Designing a nanobody against a DUF5640 domain

The surface this nanobody covers is a patch of strands and loops, where phenylalanines and aliphatic side chains lie beside backbone groups available for hydrogen bonding. It belongs to a DUF5640 domain-containing protein from Gammaproteobacteria. Every structure here is predicted, and every verdict on binding is computed from those models rather than measured.

Target sequence: MNHLTRSYKLFAVVCLSAFLFACASTPNYSEYILGQWDTEISGFPITLEYSDTEISVIGFGQSIPYVLEGNTISFEFQGMQVSTIEIVSDNEMVHTNTTTQAEQTMKRKL

Starting binder: QVQLVESGGGPVEAGGSLRLSCAASGRPPKKYVAAWFRQAPGKEREFLSVLLGNGLTLSIADSVKGRFTMSRDPAKITVYLQMNGLKPEDTAVYYCAAIEYSGDIDYLDPSSYRDWGQGTQVTVSS

The two are predicted to dock like this:
């Protein structure tokens, strides 16, 4: 009785702690970024598309590979570009270039 | 509508370099796209490179990647094509083209562009 009751109470506390930790915890950035995102480059409204491995600009016919490690994305475009990703909502993210600190807001194209 | 004039073509020996210019006149749109195409005799126009009006090059054809570089002068409404390591197969008439940016255009397709220059001949001797 006491052993099962202690094990259940310990299991419940651990599960509750894991549940609370998971609810406040790390998103799956690789799944989150997939698809098309509207953004702006110097006043130009463009659409980016992220596949599992590549970024492209819609209408410009070429894509480049990227590496995503945690919330950090990197790719070679006119030099190495490295940004951190902030998830604002299910449909909005902000990329911050780690060198220039420039921010780029992206809204999911539905 | 803008008028586009290409310059800087001419004869060049294989391995040489040329810099083409495309000057715009008239009133360009605030958000334009500019591109370089070329057309060899008996062939269709071939896409080379495309740039947003802010100076960002967004695509370059595999056949010229590493040898050709597109750029612009922000003080002048002028775009450039720097051509290095020229080969006889680069012999063609080179055209610049421009259009106002829109999110639904295929910028590699010559039929998407409204404003064209008259072209400048590049002839690469072996």
């Amino acid at each position: 009785m006491n052993h099962l009751t202690r094990s259940y109470k310990l299991f419940a506390v651990v599960c509750l702690s894991a549940f609370l930790f998971a609810c406040a915890s790390t998103p799956n950035y690789s799944e989150y970024i997939l698809g098309q995102w509207d953004t702006e480059i110097s006043g130009f409204p463009i659409t980016l598309e992220y596949s599992d491995t590549e970024i492209s600009v819609i209408g410009f016919g070429q894509s480049i590979p990227y590496v995503l490690e945690g919330n950090t994305i990197s790719f070679e475009f006119q030099g190495m570009q490295v940004s951190t990703i902030e998830i604002v909502s299910d449909n909005e993210m902000v990329h911050t270039n780690t060198t220039t600190q420039a921010e780029q807001t992206m809204k999911r194209k539905l | 509508q803008v008028q586009l004039v290409e310059s800087g073509g001419g004869p060049v020996e294989a391995g040489g370099s040329l810099r083409l210019s495309c000057a715009a006149s008239g009133r360009p749109p605030k958000k334009y796209v500019a591109a370089w195409f070329r057309q060899a005799p008996g062939k269709e126009r071939e896409f080379l490179s495309v740039l947003l009006g802010n100076g960002l090059t967004l695509s370059i054809a595999d056949s010229v990647k590493g040898r050709f570089t597109m750029s612009r002068d922000p003080a002048k409404i002028t775009v450039y094509l720097q051509m290095n390591g020229l080969k006889p197969e680069d012999t063609a008439v080179y055209y610049c083209a421009a259009i106002e940016y829109s999110g639904d255009i295929d910028y590699l397709d010559p039929s998407s562009y409204r404003d064209w220059g008259q072209g400048t001949q590049v002839t690469v001797s072996s």

Numbering runs sequentially along each chain, not by an antibody scheme. At the start, target F60 is surrounded by binder V33, V50, L52, L58, Y101, Y107 and L108, while target F44 meets binder K31, L52, N54 and Y101. Each design makes substitutions in the parent, the best binder so far, and is judged against it.

The binder is first changed by N54M and Y107I, and the predicted result is weaker binding. In CDR2, methionine gives up the asparagine's contacts with target S42 and F44. In CDR3, isoleucine keeps the backbone hydrogen bond to target G59 but no longer packs against it. Either loss could matter.

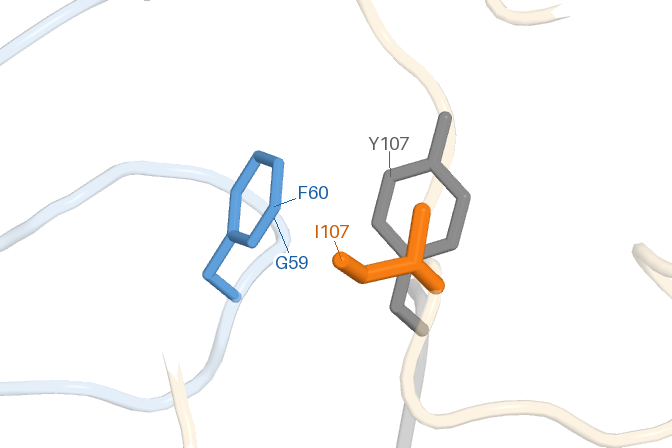
Y107I is shown with the old side chain in gray, the new in orange, and target G59 and F60 in blue. Throughout, dashed lines are the polar contacts of just the one model drawn; the text counts only contacts that most of the models share.

The pair L56M and L108G seems to hurt predicted binding badly. In the parent, L56 rests against target I41 and F77, and L108 covers target F60 and G61. Glycine would remove that cover, but this design cannot be placed reliably on the target, so its contacts are unknown.

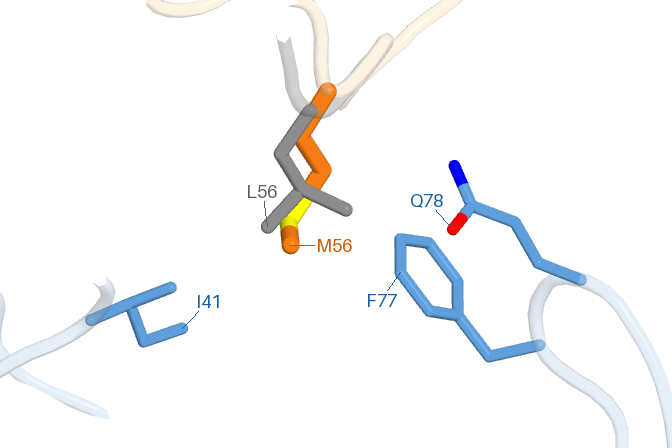
L56M is shown with target I41, F77 and Q78.

Making L58M and G103K strengthens modelled binding. Methionine lies against target V57 and F60, as leucine did. In CDR3, where glycine had no lasting contact, lysine forms a salt bridge with target D38 and leans on target P45. That pairing plausibly outweighs the nearby like charge of target K109, although neither substitution is tested alone. This design becomes the parent.

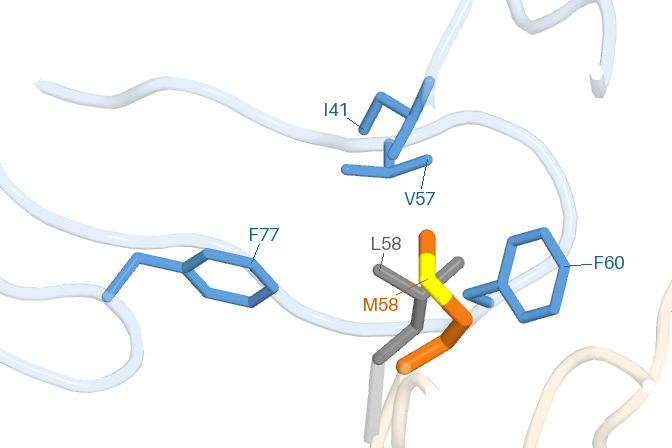
L58M is shown with target I41, V57, F60 and F77.

My read on N54S with L56I is a probable gain in predicted affinity. Serine keeps the hydrogen bond that N54 makes to target S42 in this parent, while letting go of target F44. Residue 56 moves from target Q78 to graze target I41 and S42, and binder Y101 gains contact with target I46. These shifts do not clearly explain the gain, but both substitutions carry forward.

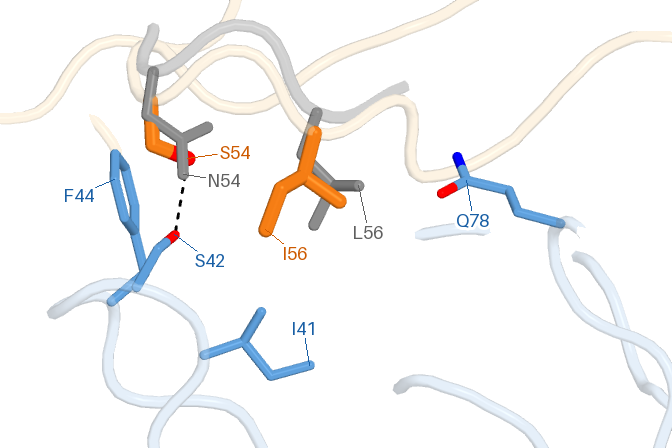
L56I and N54S are shown with target I41, S42, F44 and Q78.

After T57V and K103G, the binder is expected to bind about as before. Removing the lysine costs the salt bridge to target D38 and a hydrogen bond to target T47. Meanwhile residue 57, previously at the fringe, gains a backbone hydrogen bond to target Q78, which may compensate. The parent stays.

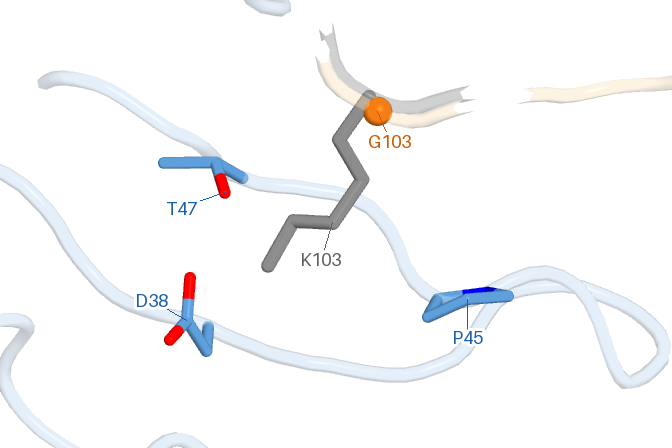
K103G is shown with target D38, P45 and T47.

The next design carries L52Q and L108G, and what follows is a large predicted impairment. No dependable bound arrangement emerges. Both leucines touch target F60 in the parent, and L52 also meets target F44, so making one polar and removing the other's side chain probably undermines the hydrophobic center.

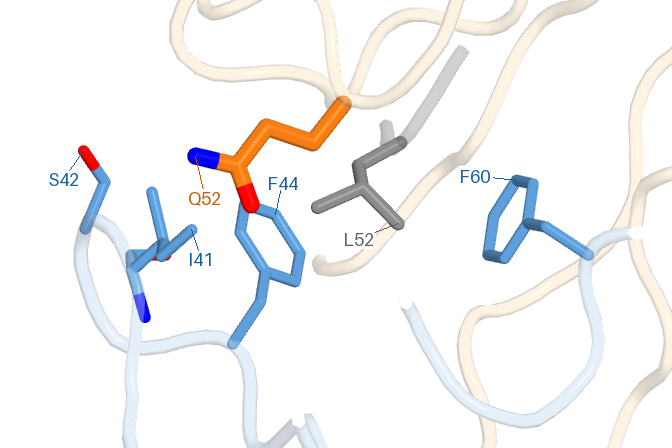
L52Q is shown with target I41, S42, F44 and F60.

Together, S54V and I105F appear to hurt modelled binding severely. Valine reaches target F44 but cannot replace serine's hydrogen bond to target S42. Phenylalanine settles against target G59 and F60, where isoleucine only skimmed G59. Binder K31, S59 and Y101 all lose hydrogen bonds to the target backbone, suggesting that the extra packing comes at the cost of polar alignment.

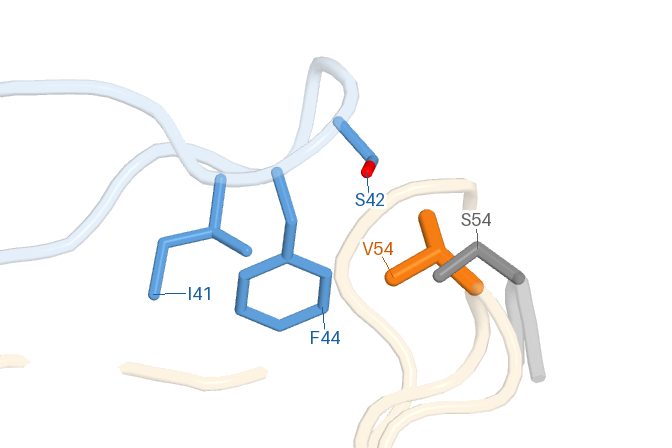
S54V is shown with target I41, S42 and F44.

Introducing T57I and L108V weakens predicted binding. Residue 57 moves in from the fringe to meet target I46, V57 and F60, but the shorter valine at 108 only brushes the loop that leucine covered. Binder M58 loses target F60, and binder S54 and K103 lose hydrogen bonds. The new packing seems to displace useful contacts.

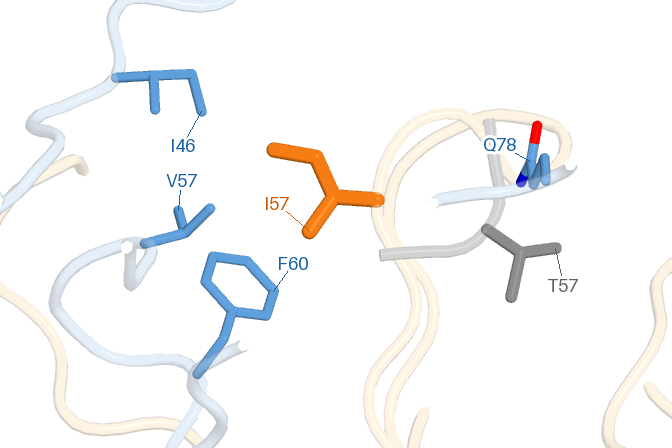
T57I is shown with target I46, V57, F60 and Q78.

I read T57V with D106P as a probable gain in computed affinity. Both positions remain peripheral, 57 near target F77 and Q78, and 106 near target G59. Nearby, binder D104 gains a hydrogen bond to target T47 and packing against target I58, while binder K103 trades T47 for target I46. Proline restricts the backbone and may settle CDR3, though its effect is not isolated. Both substitutions join the parent.

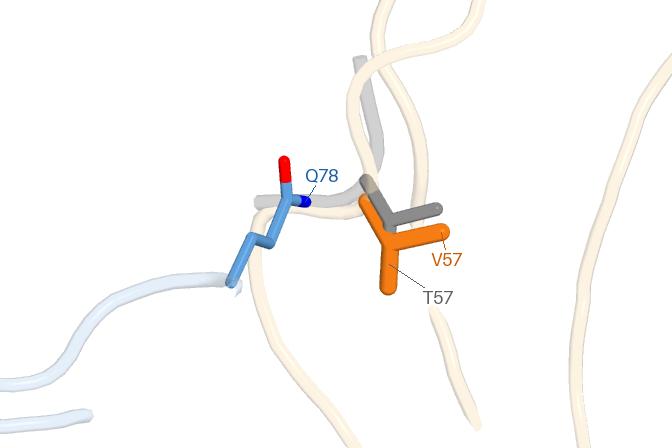
T57V is shown with target Q78.

After L52F and K103S, the binder is predicted to bind far more loosely. Phenylalanine keeps leucine's contacts with target F44 and F60 and adds target I46. Serine gives up the salt bridge to target D38, and binder D104 loses its hold on target T47, I58 and K109. The loss of this CDR3 network is a plausible cause, though the larger ring may also fit poorly.

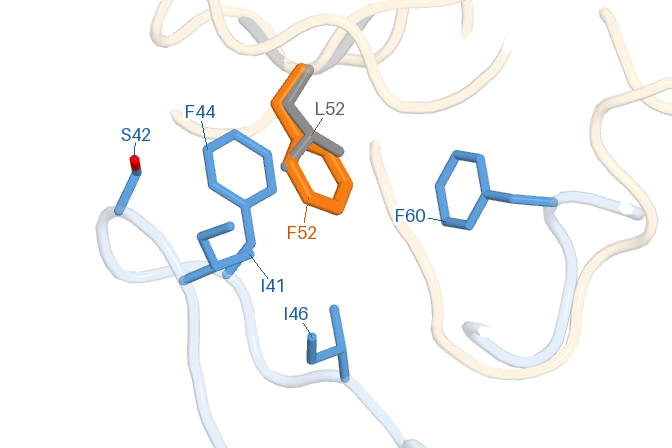
L52F is shown with target I41, S42, F44, I46 and F60.

The binder is next changed by A34M and I105L, with no net effect on predicted binding. Position 34 in CDR1 stays out of the interface, and leucine at 105 skims target G59 just as isoleucine did. Neither is kept.

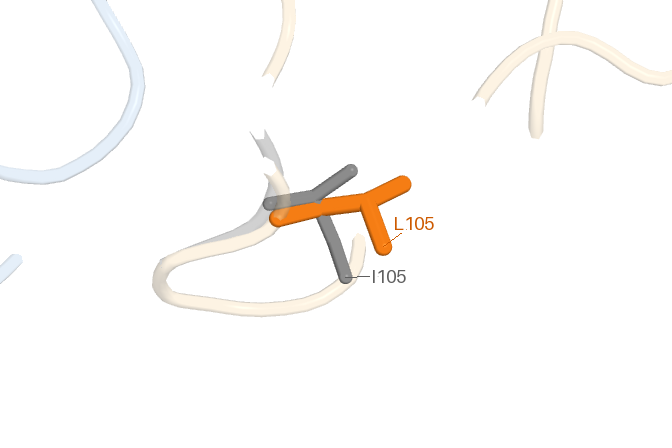
I105L is shown, with no target residue close enough to draw.

Combining A34M with I99V seems not to matter for modelled binding. Neither position engages the target before or after, which probably explains the tolerance. The parent is unchanged.

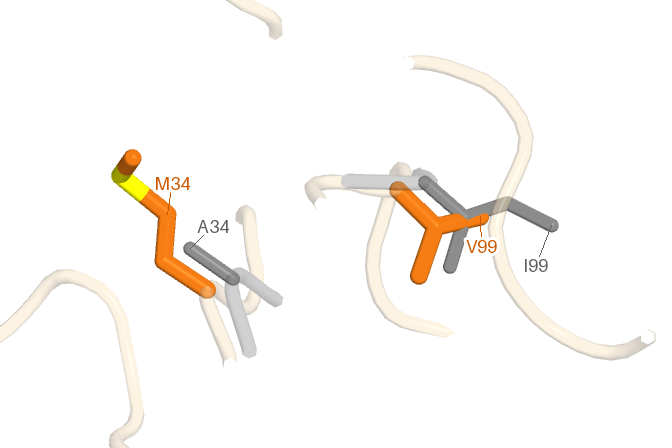
A34M and I99V are shown, with no target residue close enough to draw.

Putting Y101K and Y107F in the binder greatly weakens predicted binding. Y101 spreads over target F44, P45 and F60 and hydrogen-bonds to the P45 backbone, whereas lysine scarcely reaches F44. Phenylalanine at 107 retains the backbone bond to target G59 and the contact with F60. Suspicion therefore falls on position 101, where a flexible, charged chain replaces a ring on a nonpolar surface.

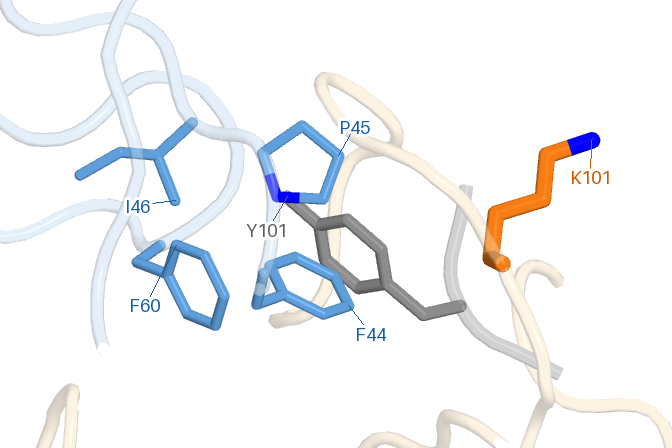
Y101K is shown with target F44, P45, I46 and F60.

My read on M58D with K103I is a probable loss of predicted affinity. Aspartate leaves target V57 and F60, as one might expect of a charge facing hydrophobic groups, and only grazes target Q62. Isoleucine preserves lysine's packing against target P45 and I46 but cannot pair with target D38.

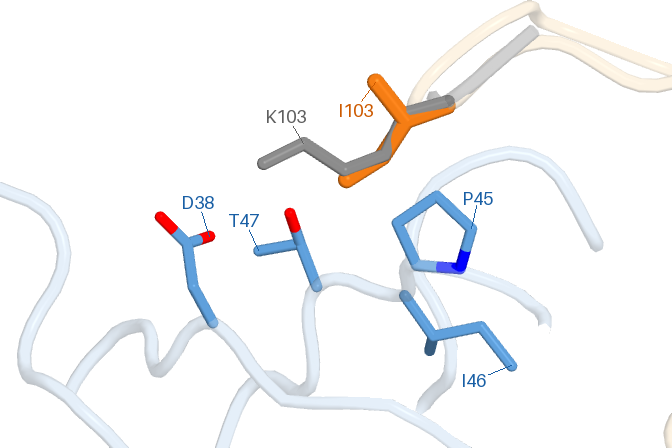
K103I is shown with target D38, P45, I46 and T47.

After M58L and K103G, which restore two starting residues, the binder is expected to bind more loosely. Leucine touches target V57 and F60 just as methionine does. Glycine loses all the lysine's contacts, and binder D104 loses its bonds to target T47 and K109. K103G was tolerated earlier alongside T57V, so its cost may depend on the surrounding loop, or M58L may contribute.

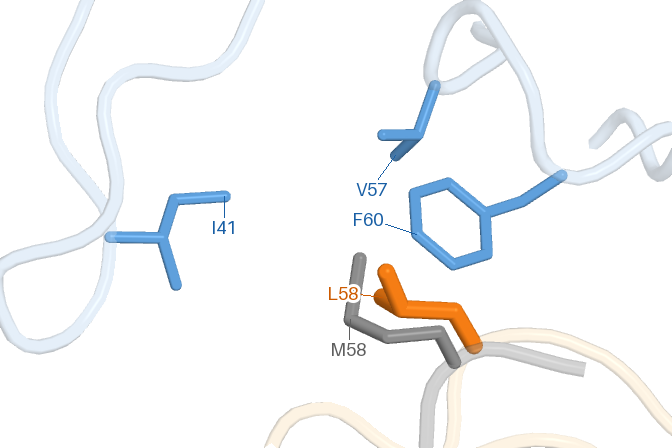
M58L is shown with target I41, V57 and F60.

The binder is changed by L52I and S59L, and a large impairment follows in the prediction. Isoleucine still meets target F44 and F60. Leucine at 59 stays against target Q62 but loses serine's hydrogen bond to the target F60 backbone, and binder S54 loses its bond to target S42. Both the missing bonds and the altered branching at 52 could be responsible.

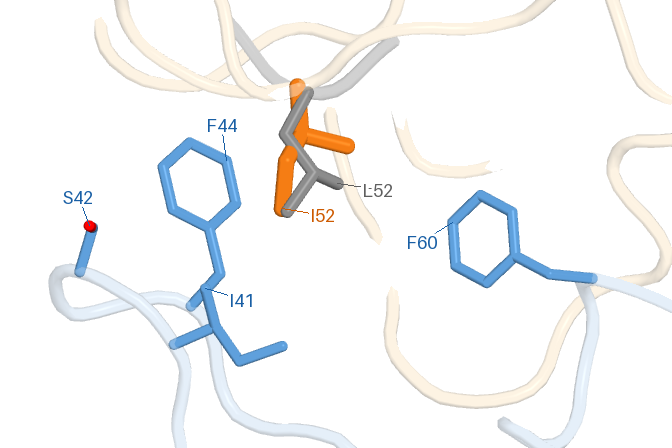
L52I is shown with target I41, S42, F44 and F60.

The combination of S54L and S59H seems to hurt computed binding. Leucine forfeits the hydrogen bond to target S42 and finds no other partner. Histidine keeps a bond to the target F60 backbone and adds one to target G61, yet binder L52 comes away from F60. The added bond apparently cannot cover these losses.

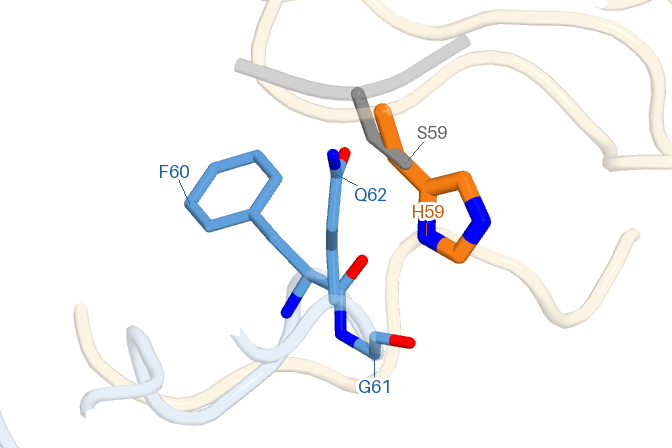
S59H is shown with target F60, G61 and Q62.

The best design overall carries N54S, L56I, T57V, L58M, G103K and D106P. It is predicted to bind far better than the start, and its interface is modelled with confidence.

Final binder: QVQLVESGGGPVEAGGSLRLSCAASGRPPKKYVAAWFRQAPGKEREFLSVLLGSGIVMSIADSVKGRFTMSRDPAKITVYLQMNGLKPEDTAVYYCAAIEYSKDIPYLDPSSYRDWGQGTQVTVSS

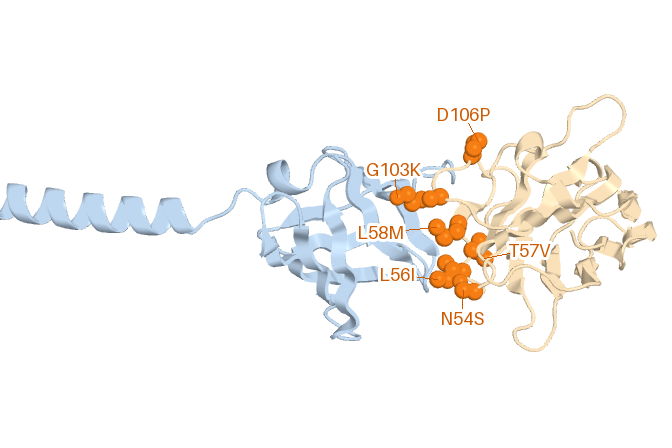
The final complex is shown with the target in pale blue, the binder in pale orange, and side chains that differ from the start as orange spheres.

The predictions favor a binder that surrounds target F44 and F60 with well-fitted nonpolar groups: V50, leucines at 52 and 108, methionine at 58, and aromatic rings at 101 and 107. Around that center, they favor small hydrogen-bonding side chains at 54 and 59, facing target S42 and the target F60 backbone. In CDR3 they favor K103 and D104 opposite target D38 and K109, in a loop carrying P106. Binder positions 34 and 99 appear tolerant of the changes tried.

Because substitutions come in pairs, advice on single positions remains an inference. With that caution, the predictions argue against shortening L108, reshaping L52, putting a charge at 58 or 101, placing hydrophobic side chains at 54 or 59, and adding bulk that gains packing at the expense of the surrounding hydrogen bonds.